The target was a DUF1579 domain-containing protein from Lewinellaceae, or possibly one domain of it.

Target sequence: MRLTLFLFSLTFLLAMHPAPSVQPPGTAWGQRPTTGPETDLNGIWVGHLLQNPGGIAPSFEFSMQLRHNGIFLKGTSFVRHGTIWAEMELSGFQLPNGTWKLTETKILRGEKPEDLSWCLKRYELVISYTPEGVVLHGPWWGNSGFGPCVPGSIRLLQLKKSA

The site lay across several strands and adjoining loops. There the target offered hydrophobic side chains (Ile71, Phe72, Phe93 and Pro96), the polar Asn69, and the positively charged Arg67, Lys74 and Lys101.

The starting design was a 92-residue minibinder: MRIFKFETDEGYNVKIEIDDDDKIEKAEVYDEDDDEELEVVFKNDSYVKAFKDGERVMAVDIDFDDDVIDYVVFDEDDWDVEFKEIELDEDE

This is the structural model for those sequences.
Amino acid sequence: MRLTLFLFSLTFLLAMHPAPSVQPPGTAWGQRPTTGPETDLNGIWVGHLLQNPGGIAPSFEFSMQLRHNGIFLKGTSFVRHGTIWAEMELSGFQLPNGTWKLTETKILRGEKPEDLSWCLKRYELVISYTPEGVVLHGPWWGNSGFGPCVPGSIRLLQLKKSA
Amino acid sequence: MRIFKFETDEGYNVKIEIDDDDKIEKAEVYDEDDDEELEVVFKNDSYVKAFKDGERVMAVDIDFDDDVIDYVVFDEDDWDVEFKEIELDEDE
């Protein structure tokens, strides 16, 4: 009795060799890596939180107060539409591709009708350099006490500080 | 000199030595599962990166303002990573 079993061994050979990276001209061998300028994300960021159709409002006043250490961000967010508002604690980090992954961890305070639940939001943000200054922007999504939120996007401009 | 040690859920054992100026003097990351020392690079006095097979697998920042160690362990290709935080409480 011959039983022929087809064993499909799918060996995905990831033969994507990154091309050997020739060191860029101007990098001195044996010297310490230089720290290039990096964007300082500390401070107050102001702008808007947009919510797609089906949400509470199309636009909210939105701001963040951020402290920046290496690839880490900590701080608070503030969202307002008329008389409803909330402040959340947030933290996050930068992925290797440069995107900032932020998460709101706790509602610190706020004011709302009893039939509303604030969204604890997650963000995927990138930095853009514009004539008006440094901008953080990207999508947000999250969950509330009533389930998944209607998602949207944010755009924040860094406020300059006197020093 | 101060020495900070911790273990991640992924089985990385981290040891960081800080000099009297709050600058990293030495950093070691040991992969308990594979019984190997990882390649580490540190910059900016308080920031450490660890690599396994040329891929970044961990980043660590010592936050002296909040007296915590912040860290993340990367999964190669996805968003299924978490920010973690440990208090800088000295051993007793």

Its Tyr47, Ala59, Val72, Phe74, Val81 and Phe83 covered the hydrophobic patch, while Asp63, Asp66, Asp70 and Glu85 formed salt bridges with target Lys74, the first two also reaching target Arg67. All structures and effects on binding described here were inferred by computation, not observed in experiments. Each variant was made by changing binder residues in the best design so far, and its changes were carried forward only if it scored above that design.

## Variant 1: position 28

Changing glutamate 28 to tyrosine gave a variant that scored about level with the starting design, which stayed in place. Neither side chain kept up any contact with the target, so trading a charge for a ring here probably mattered little.

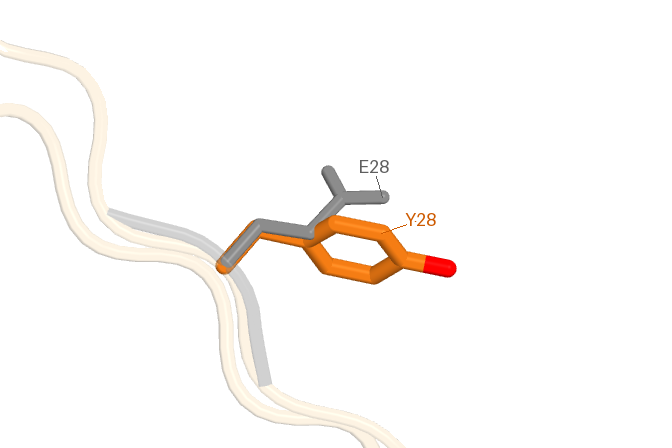
Glutamate 28 to tyrosine, with the old side chain gray and the new one orange; target residues, blue in close-ups, are too distant to appear here. The close-ups each come from a single predicted structure, whose polar contacts are dashed; some don't hold up in repeat predictions, and the text doesn't count them.

## Variant 2: positions 59 and 74

With alanine 59 changed to valine and phenylalanine 74 to methionine, the binder scored below the starting design. Ala59 had rested against target Ile71, and Phe74 against target Phe93 and Pro96. The variant could not be placed reliably on the target. Crowding by the branched valine or loss of the flat ring could have been responsible.

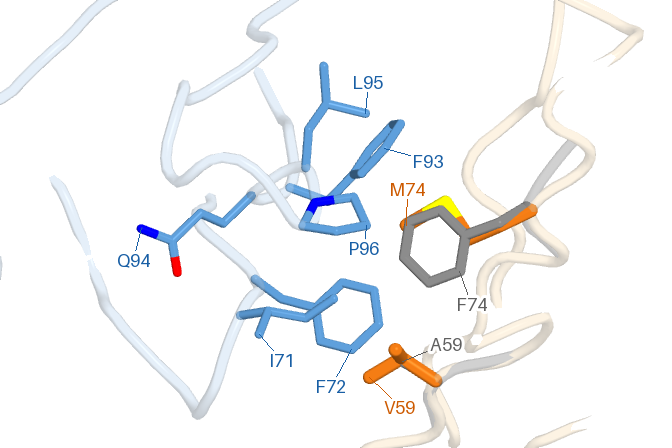
Alanine 59 to valine and phenylalanine 74 to methionine, overlaid on the earlier pose near target Ile71, Phe93 and Pro96.

## Variant 3: positions 74 and 83

Phenylalanine 74 to leucine, together with phenylalanine 83 to histidine, scored below the starting design. Both rings had touched target Phe93, and Phe83 had also lain against target Phe72, Lys74 and Gly92. No dependable binding arrangement emerged. A smaller leucine and a more polar histidine may have covered the patch less well, though their effects could not be separated.

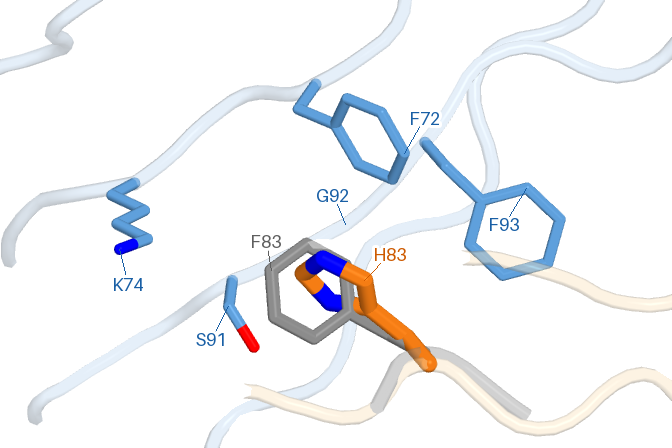
Phenylalanine 83 to histidine, overlaid on the earlier pose beside target Phe72, Lys74 and Phe93.

## Variant 4: positions 63 and 71

This variant changed aspartate 63 to histidine and tyrosine 71 to aspartate, and it scored far below the starting design. Asp63 had formed salt bridges with target Arg67 and Lys74, which a mostly neutral histidine would hardly replace. Binder Tyr71 had only grazed target Phe72, but aspartate is poorly suited to strands and may have unsettled the fold. The variant's placement was too uncertain to test either idea.

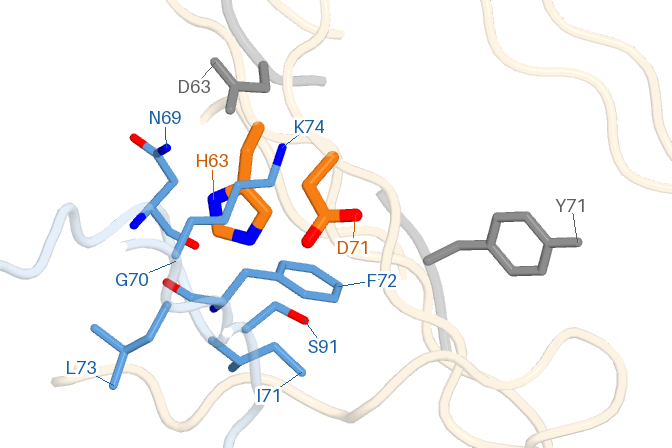
Aspartate 63 to histidine and tyrosine 71 to aspartate, overlaid on the earlier pose near target Asn69, Phe72 and Lys74.

## Variant 5: position 80

On its own, aspartate 80 to proline scored below the starting design. This loop residue had made only glancing contact with target Lys101, yet the variant had no trustworthy position on the target. Proline restricts the backbone, so it may have distorted the loop, in which the neighbouring Trp79 and Val81 had made backbone hydrogen bonds to that lysine.

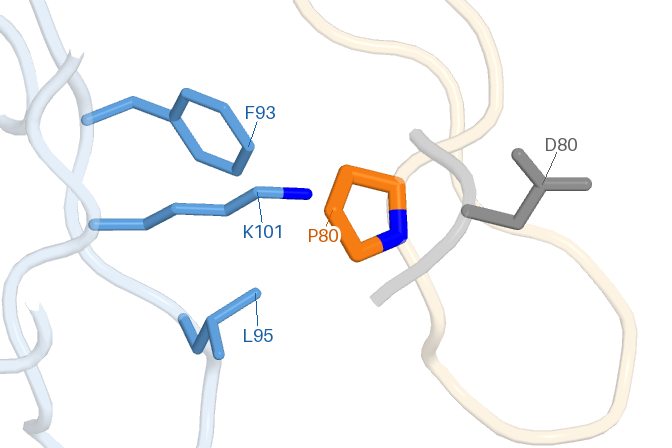
Aspartate 80 to proline, overlaid on the earlier pose with target Phe93, Leu95 and Lys101.

## Variant 6: positions 65 and 83

Aspartate 65 to glutamate and phenylalanine 83 to leucine together scored above the starting design, and both were kept. Asp65 had scarcely reached target Arg67, whereas the longer glutamate formed a salt bridge with it. In a shifted pose, Leu83 still met target Phe72 and Phe93 but gave up the ring's contacts with target Lys74 and Gly92. The new charge pair was a plausible source of the gain, though leucine may also have fitted better.

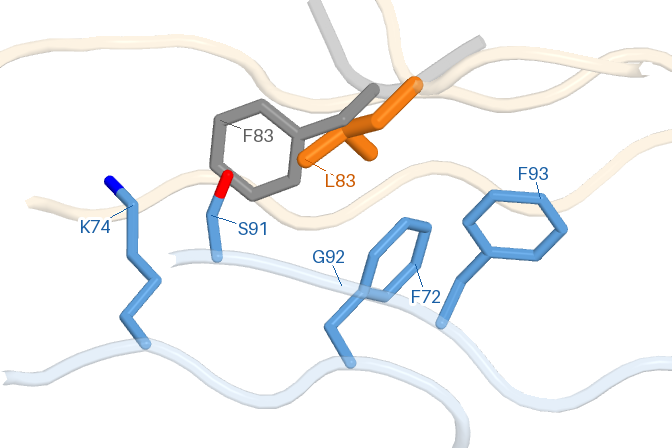
Phenylalanine 83 to leucine, with target Phe72, Lys74, Gly92 and Phe93.

## Variant 7: position 82

When glutamate 82 was changed to phenylalanine, the variant scored below the best design so far. The glutamate's salt bridge to target Lys101 disappeared, the binder shifted, and the new ring leaned on target Arg122. That packing apparently did not repay the loss of a charge pair at this loop position.

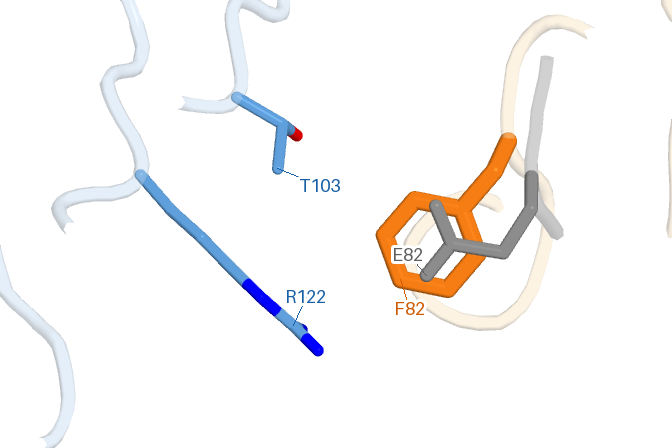
Glutamate 82 to phenylalanine, with target Thr103 and Arg122.

## Variant 8: positions 47 and 72

The pairing of tyrosine 47 to leucine with valine 72 to alanine scored far below the best design so far. Tyr47 had covered target Gly70, Ile71 and Phe72 and hydrogen-bonded to the backbone of that isoleucine. Binder Val72 had sat against target Phe72 and Phe93. Both changes removed bulk from the heart of the interface, and leucine also lacks a hydroxyl, which may explain why no convincing complex was predicted.

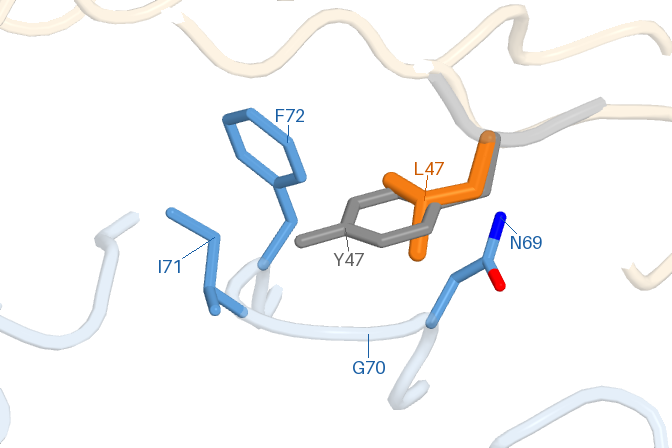
Tyrosine 47 to leucine, overlaid on the earlier pose beside target Gly70, Ile71 and Phe72.

## Variant 9: positions 43 and 79

Changing lysine 43 to valine and tryptophan 79 to aspartate produced a variant that scored below the best design so far. Position 43 stayed clear of the target, and position 79 only brushed it before and after. The binder moved, however: its Glu39 gained a salt bridge to target Arg32, while its Val72 lost its packing against target Phe72. That central loss may have outweighed the gain.

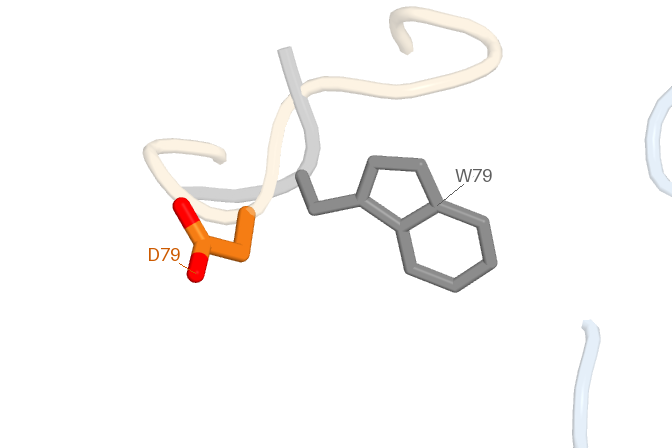
Tryptophan 79 to aspartate, with no target residue near enough to be drawn.

## Variant 10: positions 42 and 56

Phenylalanine 42 to arginine, combined with arginine 56 to methionine, scored above the best design so far, and both changes were carried forward. Position 42 had no lasting target contact in either form. Arg56 had skimmed target Ile71, and Met56 made no steady contact in this variant. The pose shifted, but the contacts did not explain the improvement.

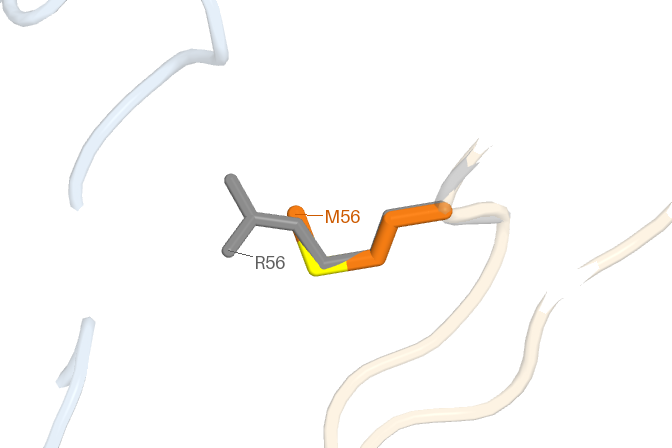
Arginine 56 to methionine, with no target residue within drawing range.

## Variant 11: positions 71 and 74

Here tyrosine 71 was changed to aspartate and phenylalanine 74 to leucine, and the result scored far below the best design so far. Phe74 had nestled against target Ile71, Phe93 and Pro96, while binder Tyr71 hardly met target Phe72. The new complex could not be modelled with confidence. Variant 4 had shared both Asp71 and the steep fall, which cast suspicion on that change without isolating it.

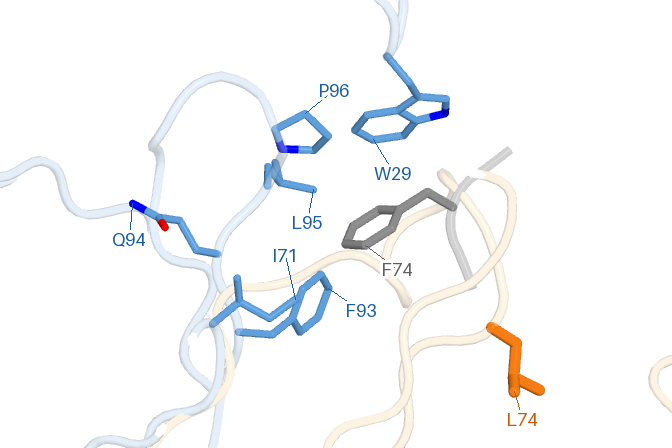
Phenylalanine 74 to leucine, overlaid on the earlier pose among target Trp29, Ile71, Phe93 and Pro96.

## Variant 12: positions 70 and 79

Aspartate 70 to serine plus tryptophan 79 to tyrosine scored on a par with the best design so far, and neither was kept. Ser70 preserved the packing against target Phe72 and replaced a salt bridge to target Lys74 with a hydrogen bond. Binder Asp66 and Glu85 also lost their bridges to that lysine, suggesting that it did not need every acidic partner. Position 79 went from no stable contact to a faint one with target Lys101.

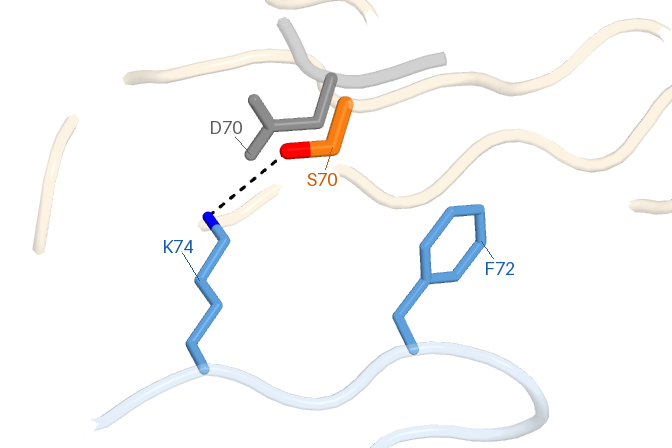
Aspartate 70 to serine, with target Phe72 and Lys74.

## Variant 13: positions 60 and 72

With valine 60 changed to arginine and valine 72 to glutamate, the variant scored far below the best design so far. Val60 had been marginal to the interface, but binder Val72 had pressed against target Phe72 and Phe93. Burying a carboxylate against those rings would be costly, although the arginine could also have disturbed the binder's fold. No reliable pose was found.

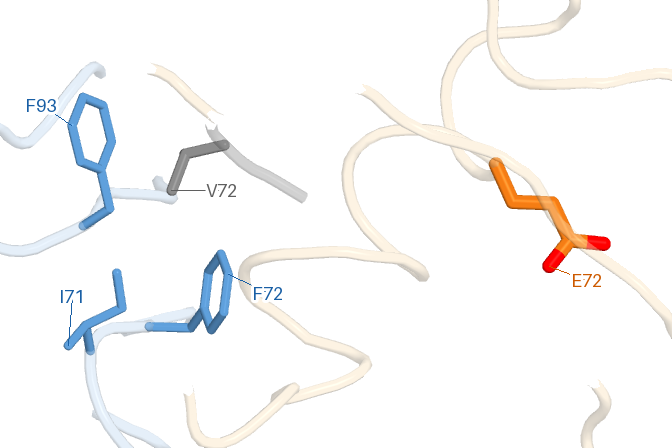
Valine 72 to glutamate, overlaid on the earlier pose facing target Ile71, Phe72 and Phe93.

## Variant 14: position 61

The single change of aspartate 61 to alanine scored above the best design so far and was adopted. Asp61 had touched target Asn69 and Phe72 and hydrogen-bonded to the asparagine, while alanine kept only the contact with the ring. A methyl group probably suited that aromatic neighbour better than a charge did. A hydrogen bond can be worth less than the cost of stripping water from the group that makes it.

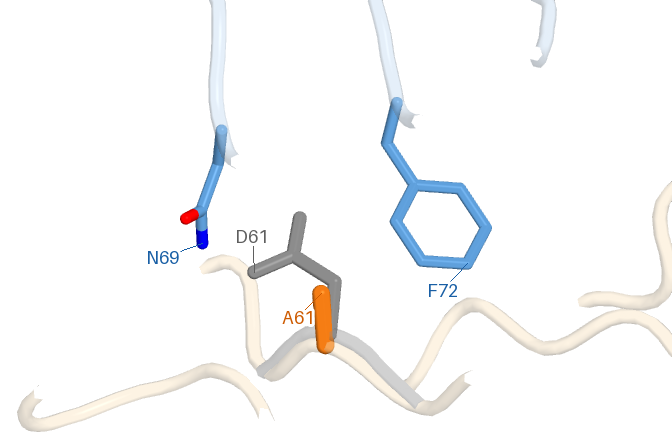
Aspartate 61 to alanine, with target Asn69 and Phe72.

## Variant 15: position 49

Lysine 49 to glutamate scored above the best design so far and was retained. Neither residue held a steady target contact, and as the pose shifted, binder Glu82 lost a salt bridge it had by then formed with target Arg122. Direct contacts therefore offered no explanation, though extra negative charge may have suited the positive site at longer range.

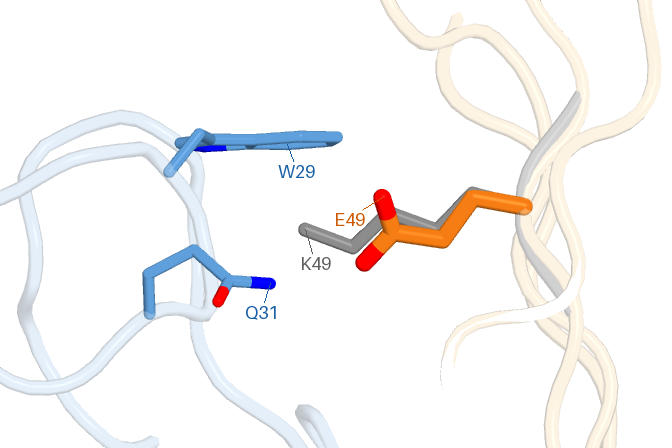
Lysine 49 to glutamate, with target Trp29 and Gln31.

## Variant 16: positions 63 and 74

A variant carrying aspartate 63 to leucine and phenylalanine 74 to methionine scored below the best design so far. Leu63 still lay against target Lys74 but could not form the old salt bridges to it and target Arg67. Met74 reached target Pro96 but lost target Ile71 and Phe93. As the binder moved, its Glu65 stopped packing against the arginine and its Asp66 lost its bridge to the lysine. Either the charged or the hydrophobic losses could have caused the drop.

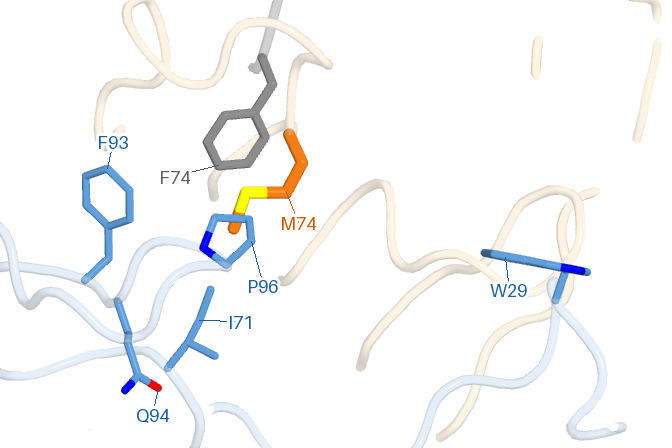
Phenylalanine 74 to methionine, with target Ile71, Phe93 and Pro96.

## Variant 17: positions 68 and 71

Valine 68 to proline, made alongside tyrosine 71 to aspartate, scored far below the best design so far. Their light contacts with target Lys74 and Phe72, respectively, vanished. The pose also shifted, and binder Glu65 and Asp66 lost their salt bridges to target Arg67. Both changes put poor strand formers into the strand bearing binder Asp70, Val72 and Phe74, so the damage was plausibly structural.

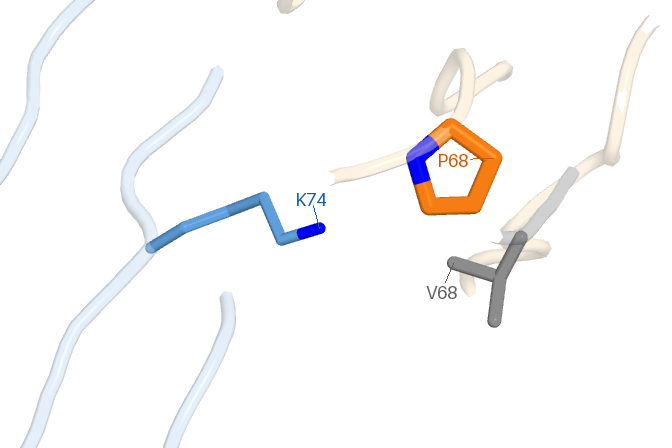
Valine 68 to proline, with target Lys74.

## Variant 18: positions 67 and 80

After aspartate 67 was changed to asparagine and aspartate 80 to glycine, the variant scored about the same as the best design so far and was set aside. Neither position engaged the target steadily before or after. The tolerance of glycine suggested that the trouble in variant 5 had come from proline itself more than from losing the acid.

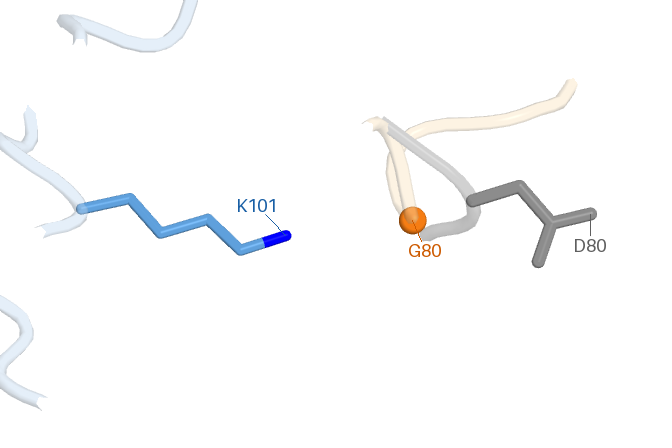
Aspartate 80 to glycine, with target Lys101.

## The final design and what the target favored

The best design overall was variant 15: MRIFKFETDEGYNVKIEIDDDDKIEKAEVYDEDDDEELEVVRKNDSYVEAFKDGEMVMAVAIDFEDDVIDYVVFDEDDWDVELKEIELDEDE

It scored far above the starting design and had a confidently predicted interface. It carried phenylalanine 42 to arginine, lysine 49 to glutamate, arginine 56 to methionine, aspartate 61 to alanine, aspartate 65 to glutamate and phenylalanine 83 to leucine. In this final model, binder Met56 rested on target Trp29, and binder Asn44 and Ser46 hydrogen-bonded to target Asn69.

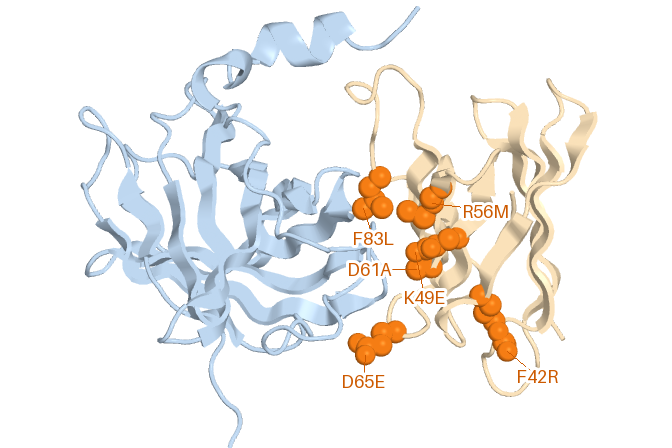
The whole final complex, with the target pale blue, the binder pale orange, and side chains that differ from the start as orange spheres.

The predictions favored a nonpolar binder surface over target Ile71, Phe72, Phe93 and Pro96. On the binder, this meant aromatic rings at 47 and 74, small alanines at 59 and 61, valines at 72 and 81, and leucine at 83. Of these preferences, only alanine at 61 was tested alone. Beside that surface, the predictions favored acidic side chains facing target Arg67 and Lys74, notably binder Asp63 and the longer-reaching Glu65, while position 70 appeared to accept a neutral hydrogen-bonding residue.

The changes to avoid, judging mostly from paired variants, were shrinking or charging binder Val72, replacing the rings at 47 or 74, and removing the acids at 63 or 82. The predictions also favored leaving the supporting structure intact, with tyrosine rather than aspartate at binder position 71 and no proline at 68 or 80, even though those residues scarcely met the target.